# Mutational analysis of a nanobody against a HEAT repeat domain-containing protein

The surface covered by this nanobody belongs to a HEAT repeat domain-containing protein from Actinomycetes. It is largely helical, with adjoining loops, and presents a tryptophan, prolines and glycines alongside acidic and other polar side chains.

Target sequence: MASKFERAMRLMRKHDPQLQEDGYHLLLPHAAEHLPELIDAYEAETEDPGLKGWLLELIEVARAEDS

Starting nanobody sequence: QVQLQESGGGLVQAGGSLRLSCAASGGTSRIRTMGWFRQAPGKEREFVAASNLRLQEEYYADSVRGRFTISRDNAKNTVYLEMNSLKPEDTAVYYCAAMTLPGGYFDDPSYYAFWGQGTQVTVSS

Structure prediction before any mutation:
Amino acid sequence: MASKFERAMRLMRKHDPQLQEDGYHLLLPHAAEHLPELIDAYEAETEDPGLKGWLLELIEVARAEDS
Amino acid sequence: QVQLQESGGGLVQAGGSLRLSCAASGGTSRIRTMGWFRQAPGKEREFVAASNLRLQEEYYADSVRGRFTISRDNAKNTVYLEMNSLKPEDTAVYYCAAMTLPGGYFDDPSYYAFWGQGTQVTVSS
């Protein structure tokens, strides 16, 4: 019973543009409620610059919604 | 849509240098990464270099690391590939490509939505 965040992260870690985009869109409407988790994941990621790009975009969306 | 135009290709002797340019137009604010790929006759298109504007990171294929430099001029929406110490095995058509996805892998052509028509680089012995 993986959370929405966990399911989206599994998709965004795939080396497949459609699967990564599916994971991104799963979280996009909920980015603000997951901001702490997104920041933690972004800061913890040291080896996958491609995944970091998806996370940064979601963080930016979440911060714009929090304002 | 995004349009890319390469220039600067040509014939050069081994050990020489060339500078390729790729000018982007049309919806350039959507571009997240600019990349260079190359294709020799009978071979698959292969990654050369990429510049990620938001992460401020540059990436190179192992075969060109230390010899090629990617750089950019944001005011001109132009990316450059400075190629030094050229070898005959660098002979290929060089393609500029643009990635508009927020993330993804810079060495995988399936992540790049927009491509230039290519410029020929020929390195003679």

Numbering is sequential along each chain and follows no antibody scheme. Initially, the binder's Arg32 (CDR1) and Arg54 (CDR2) pair with target glutamates, while CDR3 reaches from target His15 to Trp54. Each variant alters the current lead, the best design so far. All structures, and all judgements of whether binding rises, falls or holds, are computed rather than measured.

## 1. Leu101→Arg

With Leu101→Arg in CDR3, the nanobody is predicted to rank below the starting design. Leucine rests against target Trp54; arginine keeps that contact and adds a salt bridge to target Glu21. The ion pair may not repay the cost of placing a flexible, charged residue at a hydrophobic contact.

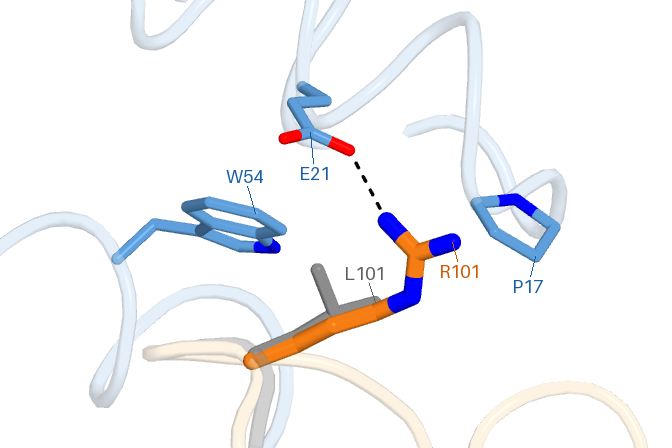
Leu101→Arg beside target Pro17, Glu21 and Trp54, with the old side chain gray, the new one orange and target residues blue. Here and below, any dashes link polar atoms that lie close in one sampled model; only those that persist from model to model count as bonds in the text.

## 2. Asp108→Glu

Against the target, Asp108→Glu makes for a weaker predicted binder. Either acid at this CDR3 position hydrogen-bonds to target His15, so the contacts do not explain the loss. Glutamate's extra flexibility may contribute.

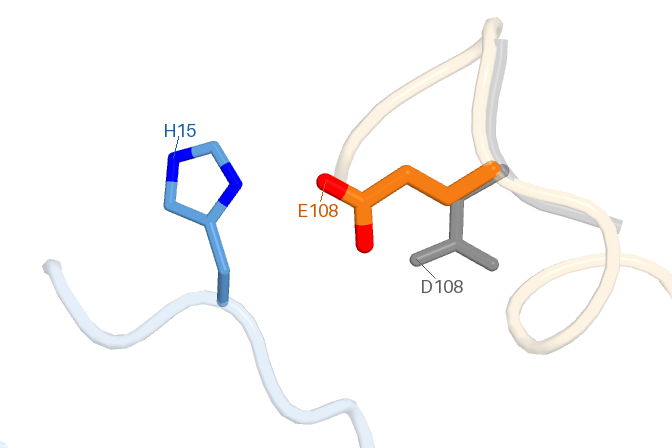
Asp108→Glu beside target His15.

## 3. Leu101→Ile

For Leu101→Ile, the computed consequence for complex formation is a large loss. Leucine lies against target Trp54, whereas the variant cannot be reliably placed on the target. Branching next to the backbone may suit this loop position poorly.

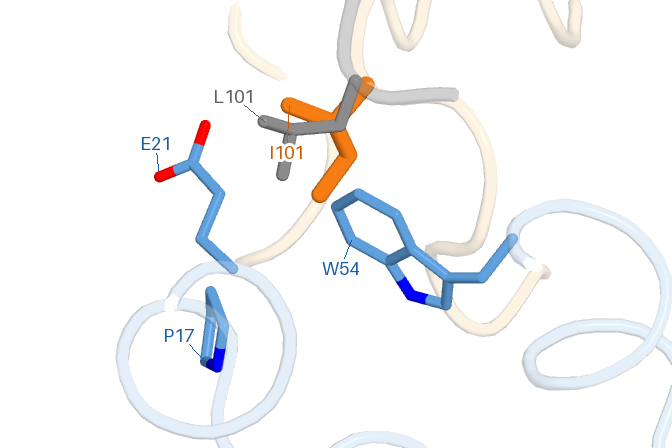
Leu101→Ile with target Pro17, Glu21 and Trp54.

## 4. Ser110→Thr

The binding prediction for Ser110→Thr is essentially no change. Both residues only graze target Pro17, suggesting that this CDR3 position is peripheral. The current lead keeps serine.

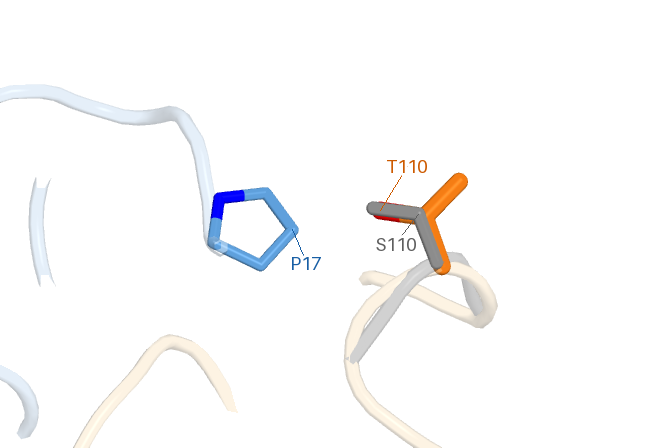
Ser110→Thr near target Pro17.

## 5. Gly103→Leu

With Gly103→Leu, the nanobody is expected to rank far below the current lead. This CDR3 glycine skims target Gly50, Gly53 and Trp54, and the variant yields no dependable bound model. There is probably too little room for a bulky side chain.

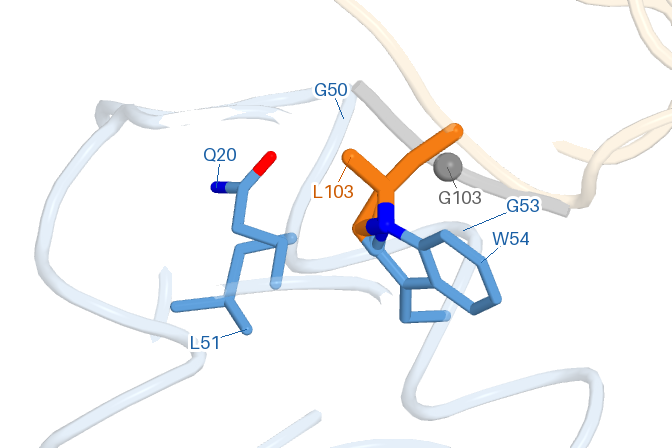
Gly103→Leu among target Gln20, Gly50, Leu51, Gly53 and Trp54.

## 6. Tyr59→Leu

Tyr59→Leu in CDR2 makes for a better predicted binder and is carried forward. Tyrosine leans on target Pro49, while leucine has no persistent target contact. Elsewhere, binder Leu55 gains contact with target Gly53, and binder Tyr105 loses its hydrogen bond to target Gln20 and its packing against Gly50. The benefit may be indirect, with the smaller residue letting CDR2 settle differently.

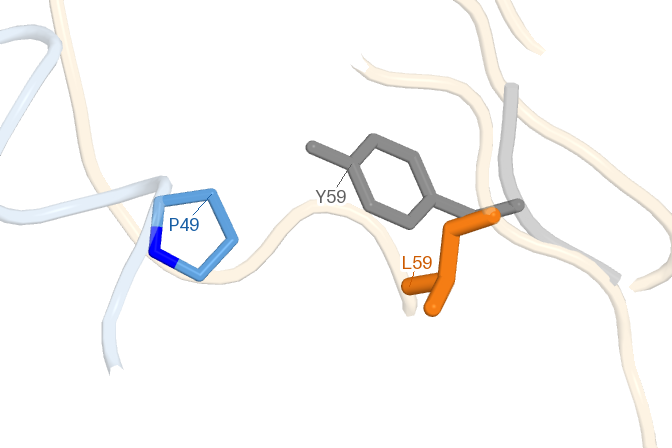
Tyr59→Leu near target Pro49.

## 7. Leu101→Ile in the Leu59 background

For Leu101→Ile in this background, the modelled effect on complex formation is again a large loss. Isoleucine here touches target Trp54, as leucine does, so the contacts offer no explanation. Because the residues are isomers, shape seems to matter beyond hydrophobicity.

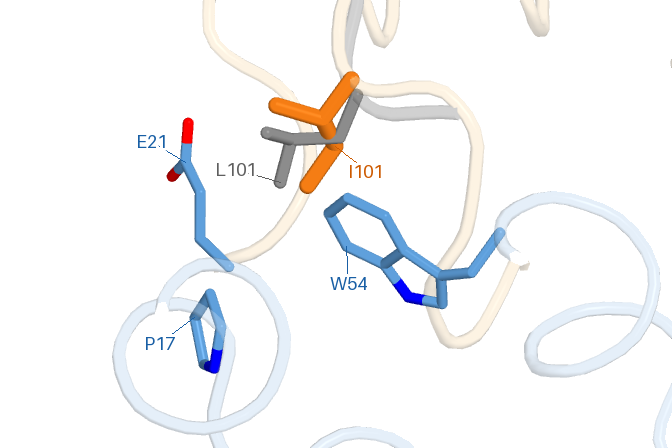
Leu101→Ile beside target Pro17, Glu21 and Trp54.

## 8. Phe106→Tyr

The computed verdict on Phe106→Tyr in CDR3 is a loss of binding. Phenylalanine covers target Pro49 and Gly50, but tyrosine holds no lasting contact. Binder Leu55 also leaves target Gly53, although binder Tyr111 gains packing against target Asp16. The added hydroxyl may be hard to accommodate on this nonpolar patch.

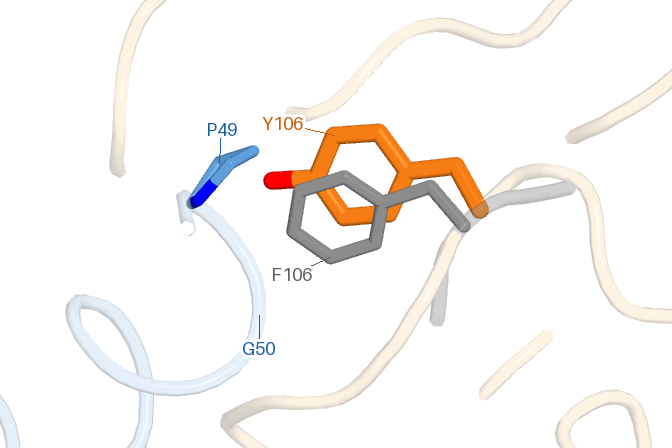
Phe106→Tyr with target Pro49 and Gly50.

## 9. Glu57→Tyr

With Glu57→Tyr in its CDR2, the nanobody is predicted to rank above the current lead, and the mutation is retained alongside Leu59. Both side chains contact target Pro49. An aromatic face often stacks well on proline, so the gain plausibly comes from improving an existing contact.

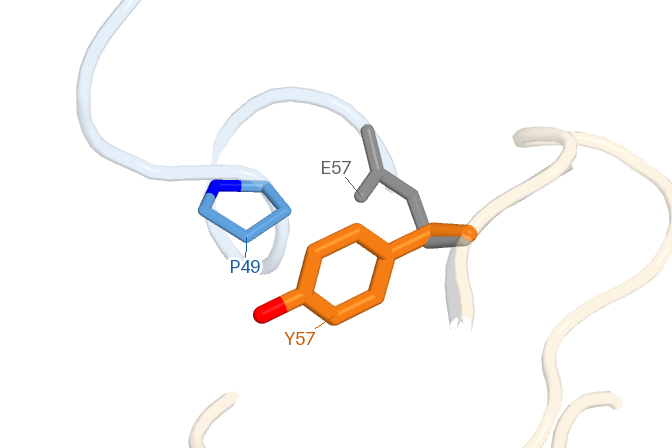
Binder Glu57→Tyr beside target Pro49.

## 10. Arg32→Lys

Arg32→Lys leaves predicted binding about the same and is not adopted. Lysine preserves the salt bridge from CDR1 to target Glu57, and binder Arg54 adds packing against target Glu60. Positive charge appears to matter more here than the group carrying it.

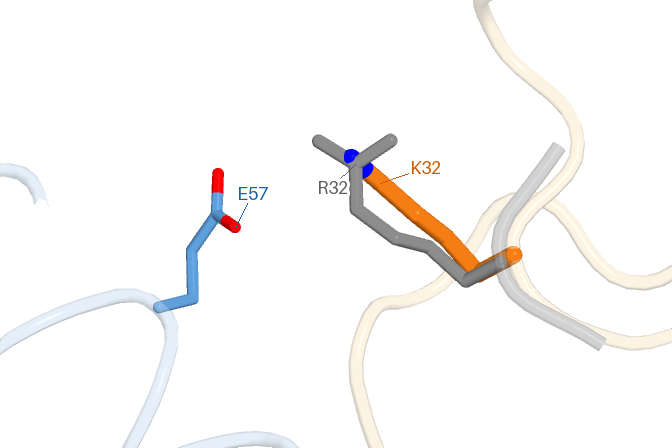
Arg32→Lys beside target Glu57.

## 11. Tyr111→Asn

For Tyr111→Asn, the expected consequence for complex formation is a large loss. This CDR3 tyrosine lies against target His15, Pro17 and Gln20, and hydrogen-bonds to Gln20 and the Asp16 backbone. Asparagine retains only the Pro17 contact. Binder Tyr105 now also reaches that proline, but binder Asp108 loses its bond to target His15. The short amide apparently cannot replace a ring that both fills space and positions a hydroxyl.

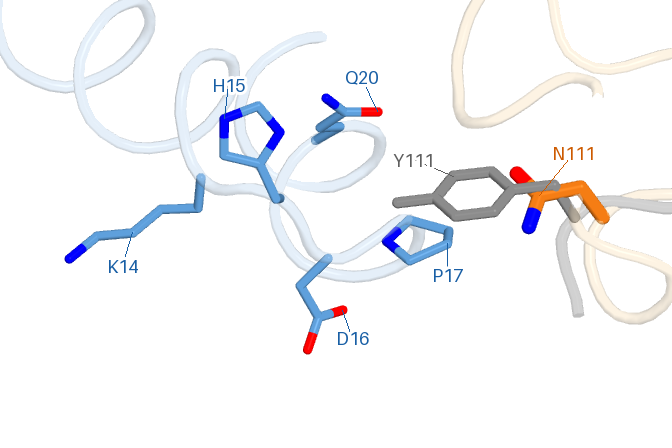
Tyr111→Asn among target Lys14, His15, Asp16, Pro17 and Gln20.

## 12. Ser110→Met

The binding prediction for Ser110→Met is no appreciable change, and serine stays. Methionine settles against target Pro17, which serine merely brushes, but extra contact at this edge seems to be worth little.

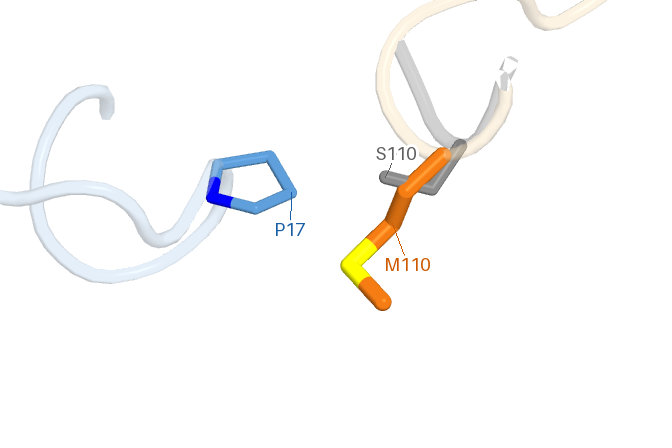
Ser110→Met near target Pro17.

## 13. Pro102→Glu

With Pro102→Glu, the nanobody is computed to rank far below the current lead. The CDR3 proline sits against target Trp54 and Glu57, whereas the variant's bound position is uncertain. Loss of proline's rigidity and compact fit is a plausible cause, perhaps compounded by repulsion from the target glutamate.

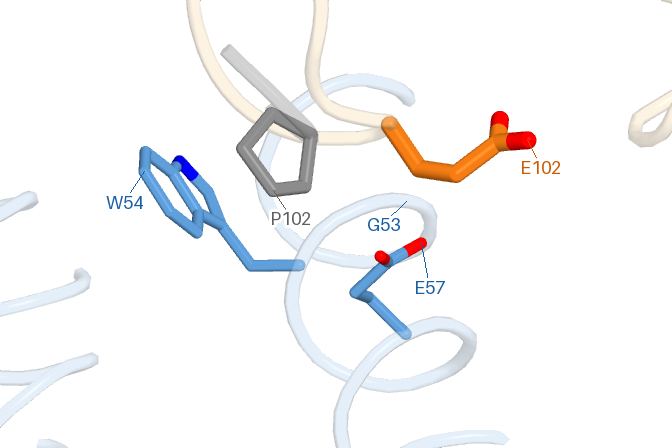
Pro102→Glu with target Gly53, Trp54 and Glu57.

## 14. Tyr57→Gln

Against the target, Tyr57→Gln makes for a much poorer predicted binder. Tyrosine's packing against target Pro49 gives way to glancing contact with Pro49 and Lys52, and binder Phe106 loses target Pro49 and Gly50. A hydrogen bond from binder Tyr105 to target Asp48 and contact between binder Tyr111 and target Asp16 appear, without compensating. The ring at position 57 may therefore also support neighbouring packing.

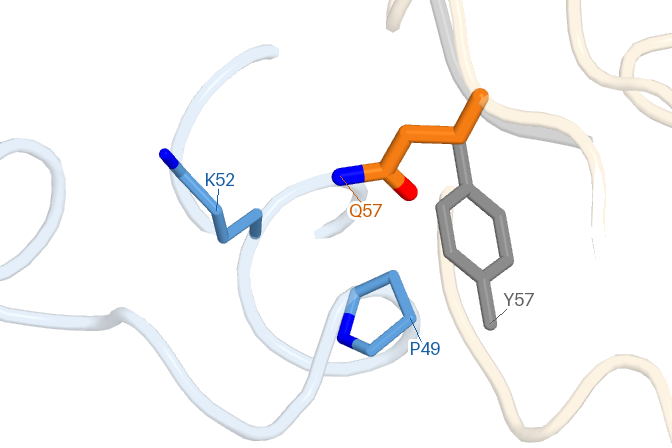
Tyr57→Gln beside target Pro49 and Lys52.

## 15. Tyr105→Pro

For Tyr105→Pro in CDR3, the modelled effect on complex formation is a loss. Proline keeps the contact with target His15 but lacks tyrosine's hydrogen bond to the target Arg13 backbone. Binder Asp108 and Tyr111 also lose their contacts with that histidine, suggesting a disturbance that spreads along the loop.

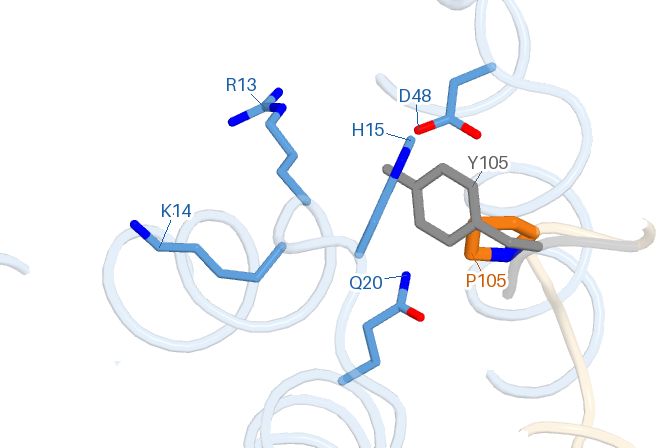
Tyr105→Pro among target Arg13, Lys14, His15, Gln20 and Asp48.

## 16. Pro102→Arg

The computed verdict on Pro102→Arg is a large loss of binding. Arginine preserves proline's contacts with target Trp54 and Glu57, forms a salt bridge to the latter, and both touches and hydrogen-bonds to target Tyr24. These additions do not explain the result. Since either charge fares badly, proline's shape or backbone constraint is probably what matters.

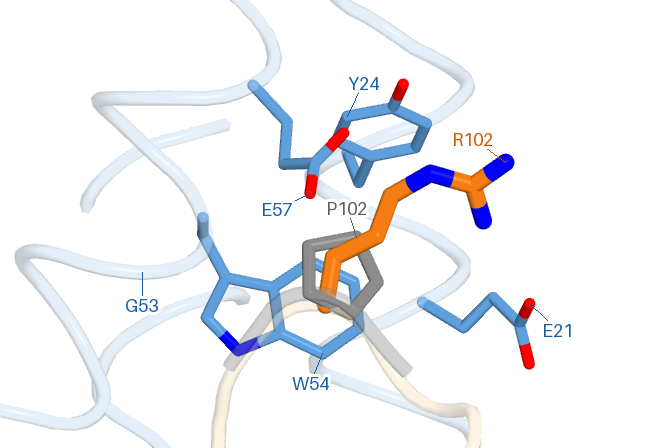
Pro102→Arg with target Glu21, Tyr24, Gly53, Trp54 and Glu57.

## 17. Tyr105→Trp

With Tyr105→Trp, the nanobody is expected to rank alongside the current lead, which keeps tyrosine. Tryptophan still lies against target His15, and the hydrogen bond to the target backbone moves from Arg13 to Lys14. Either aromatic hydrogen-bond donor seems adequate.

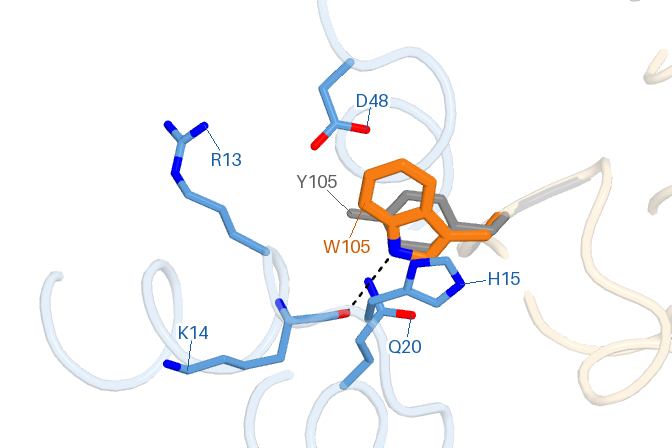
Tyr105→Trp among target Arg13, Lys14, His15, Gln20 and Asp48.

## 18. Leu55→Tyr

Leu55→Tyr in CDR2 makes for a weaker predicted binder. Leucine fits against target Lys52 and Gly53; tyrosine contacts target Gly53 and Leu56 and hydrogen-bonds to the backbone of Pro49 and Gly53. The new bonds may not offset the cost of fitting a larger ring and desolvating its hydroxyl.

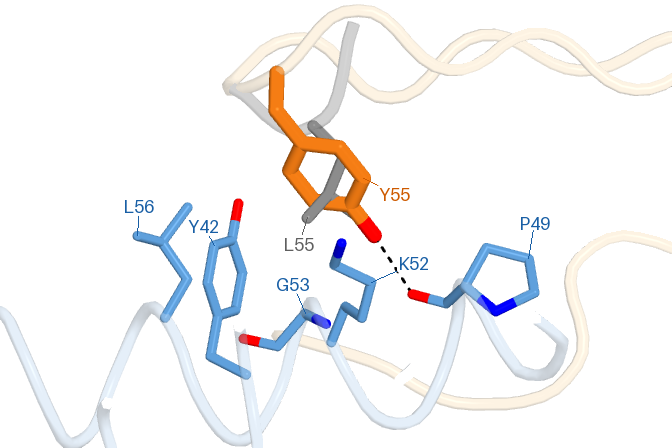
Leu55→Tyr with target Tyr42, Pro49, Lys52, Gly53 and Leu56.

## The resulting design and the target's preferences

The best design overall is variant 9, which carries Glu57→Tyr/Tyr59→Leu. It ranks far above the starting nanobody in predicted binding, and its interface is modelled with confidence.

Final sequence: QVQLQESGGGLVQAGGSLRLSCAASGGTSRIRTMGWFRQAPGKEREFVAASNLRLQYELYADSVRGRFTISRDNAKNTVYLEMNSLKPEDTAVYYCAAMTLPGGYFDDPSYYAFWGQGTQVTVSS

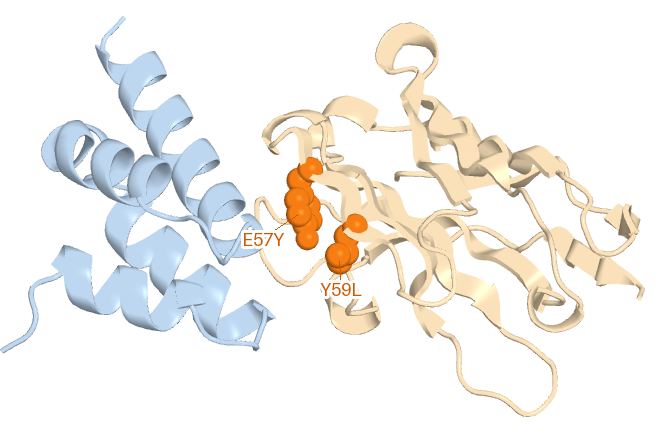
The whole final complex, with the target pale blue, the binder pale orange and the Glu57→Tyr/Tyr59→Leu side chains as orange spheres.

The predictions favor a binder that fits closely over the target's nonpolar surface. Binder Leu101 and Pro102 cover target Trp54, while binder Gly103 stays small and Gly104 bonds backbone to backbone with target Gly50. Around target Pro49, the favored binder residues are aromatic Tyr57 and Phe106, with leucine preferred to tyrosine at positions 55 and 59.

Near target His15, the models favor binder Tyr111, the short acid Asp108, and tyrosine or tryptophan at 105. Target Glu57 and Glu60 are met by positive charge, from binder Arg54, which is not varied here, and arginine or lysine at 32. Binder position 110 tolerates serine, threonine or methionine.

The predictions most strongly disfavor isoleucine at binder position 101, charged replacements for Pro102, bulk at 103, and amides in place of Tyr57 or Tyr111. Added salt bridges or hydrogen bonds at 55, 101 and 102 all accompany weaker predicted binding, so on this surface they appear to be a poor exchange for a well-fitted nonpolar side chain.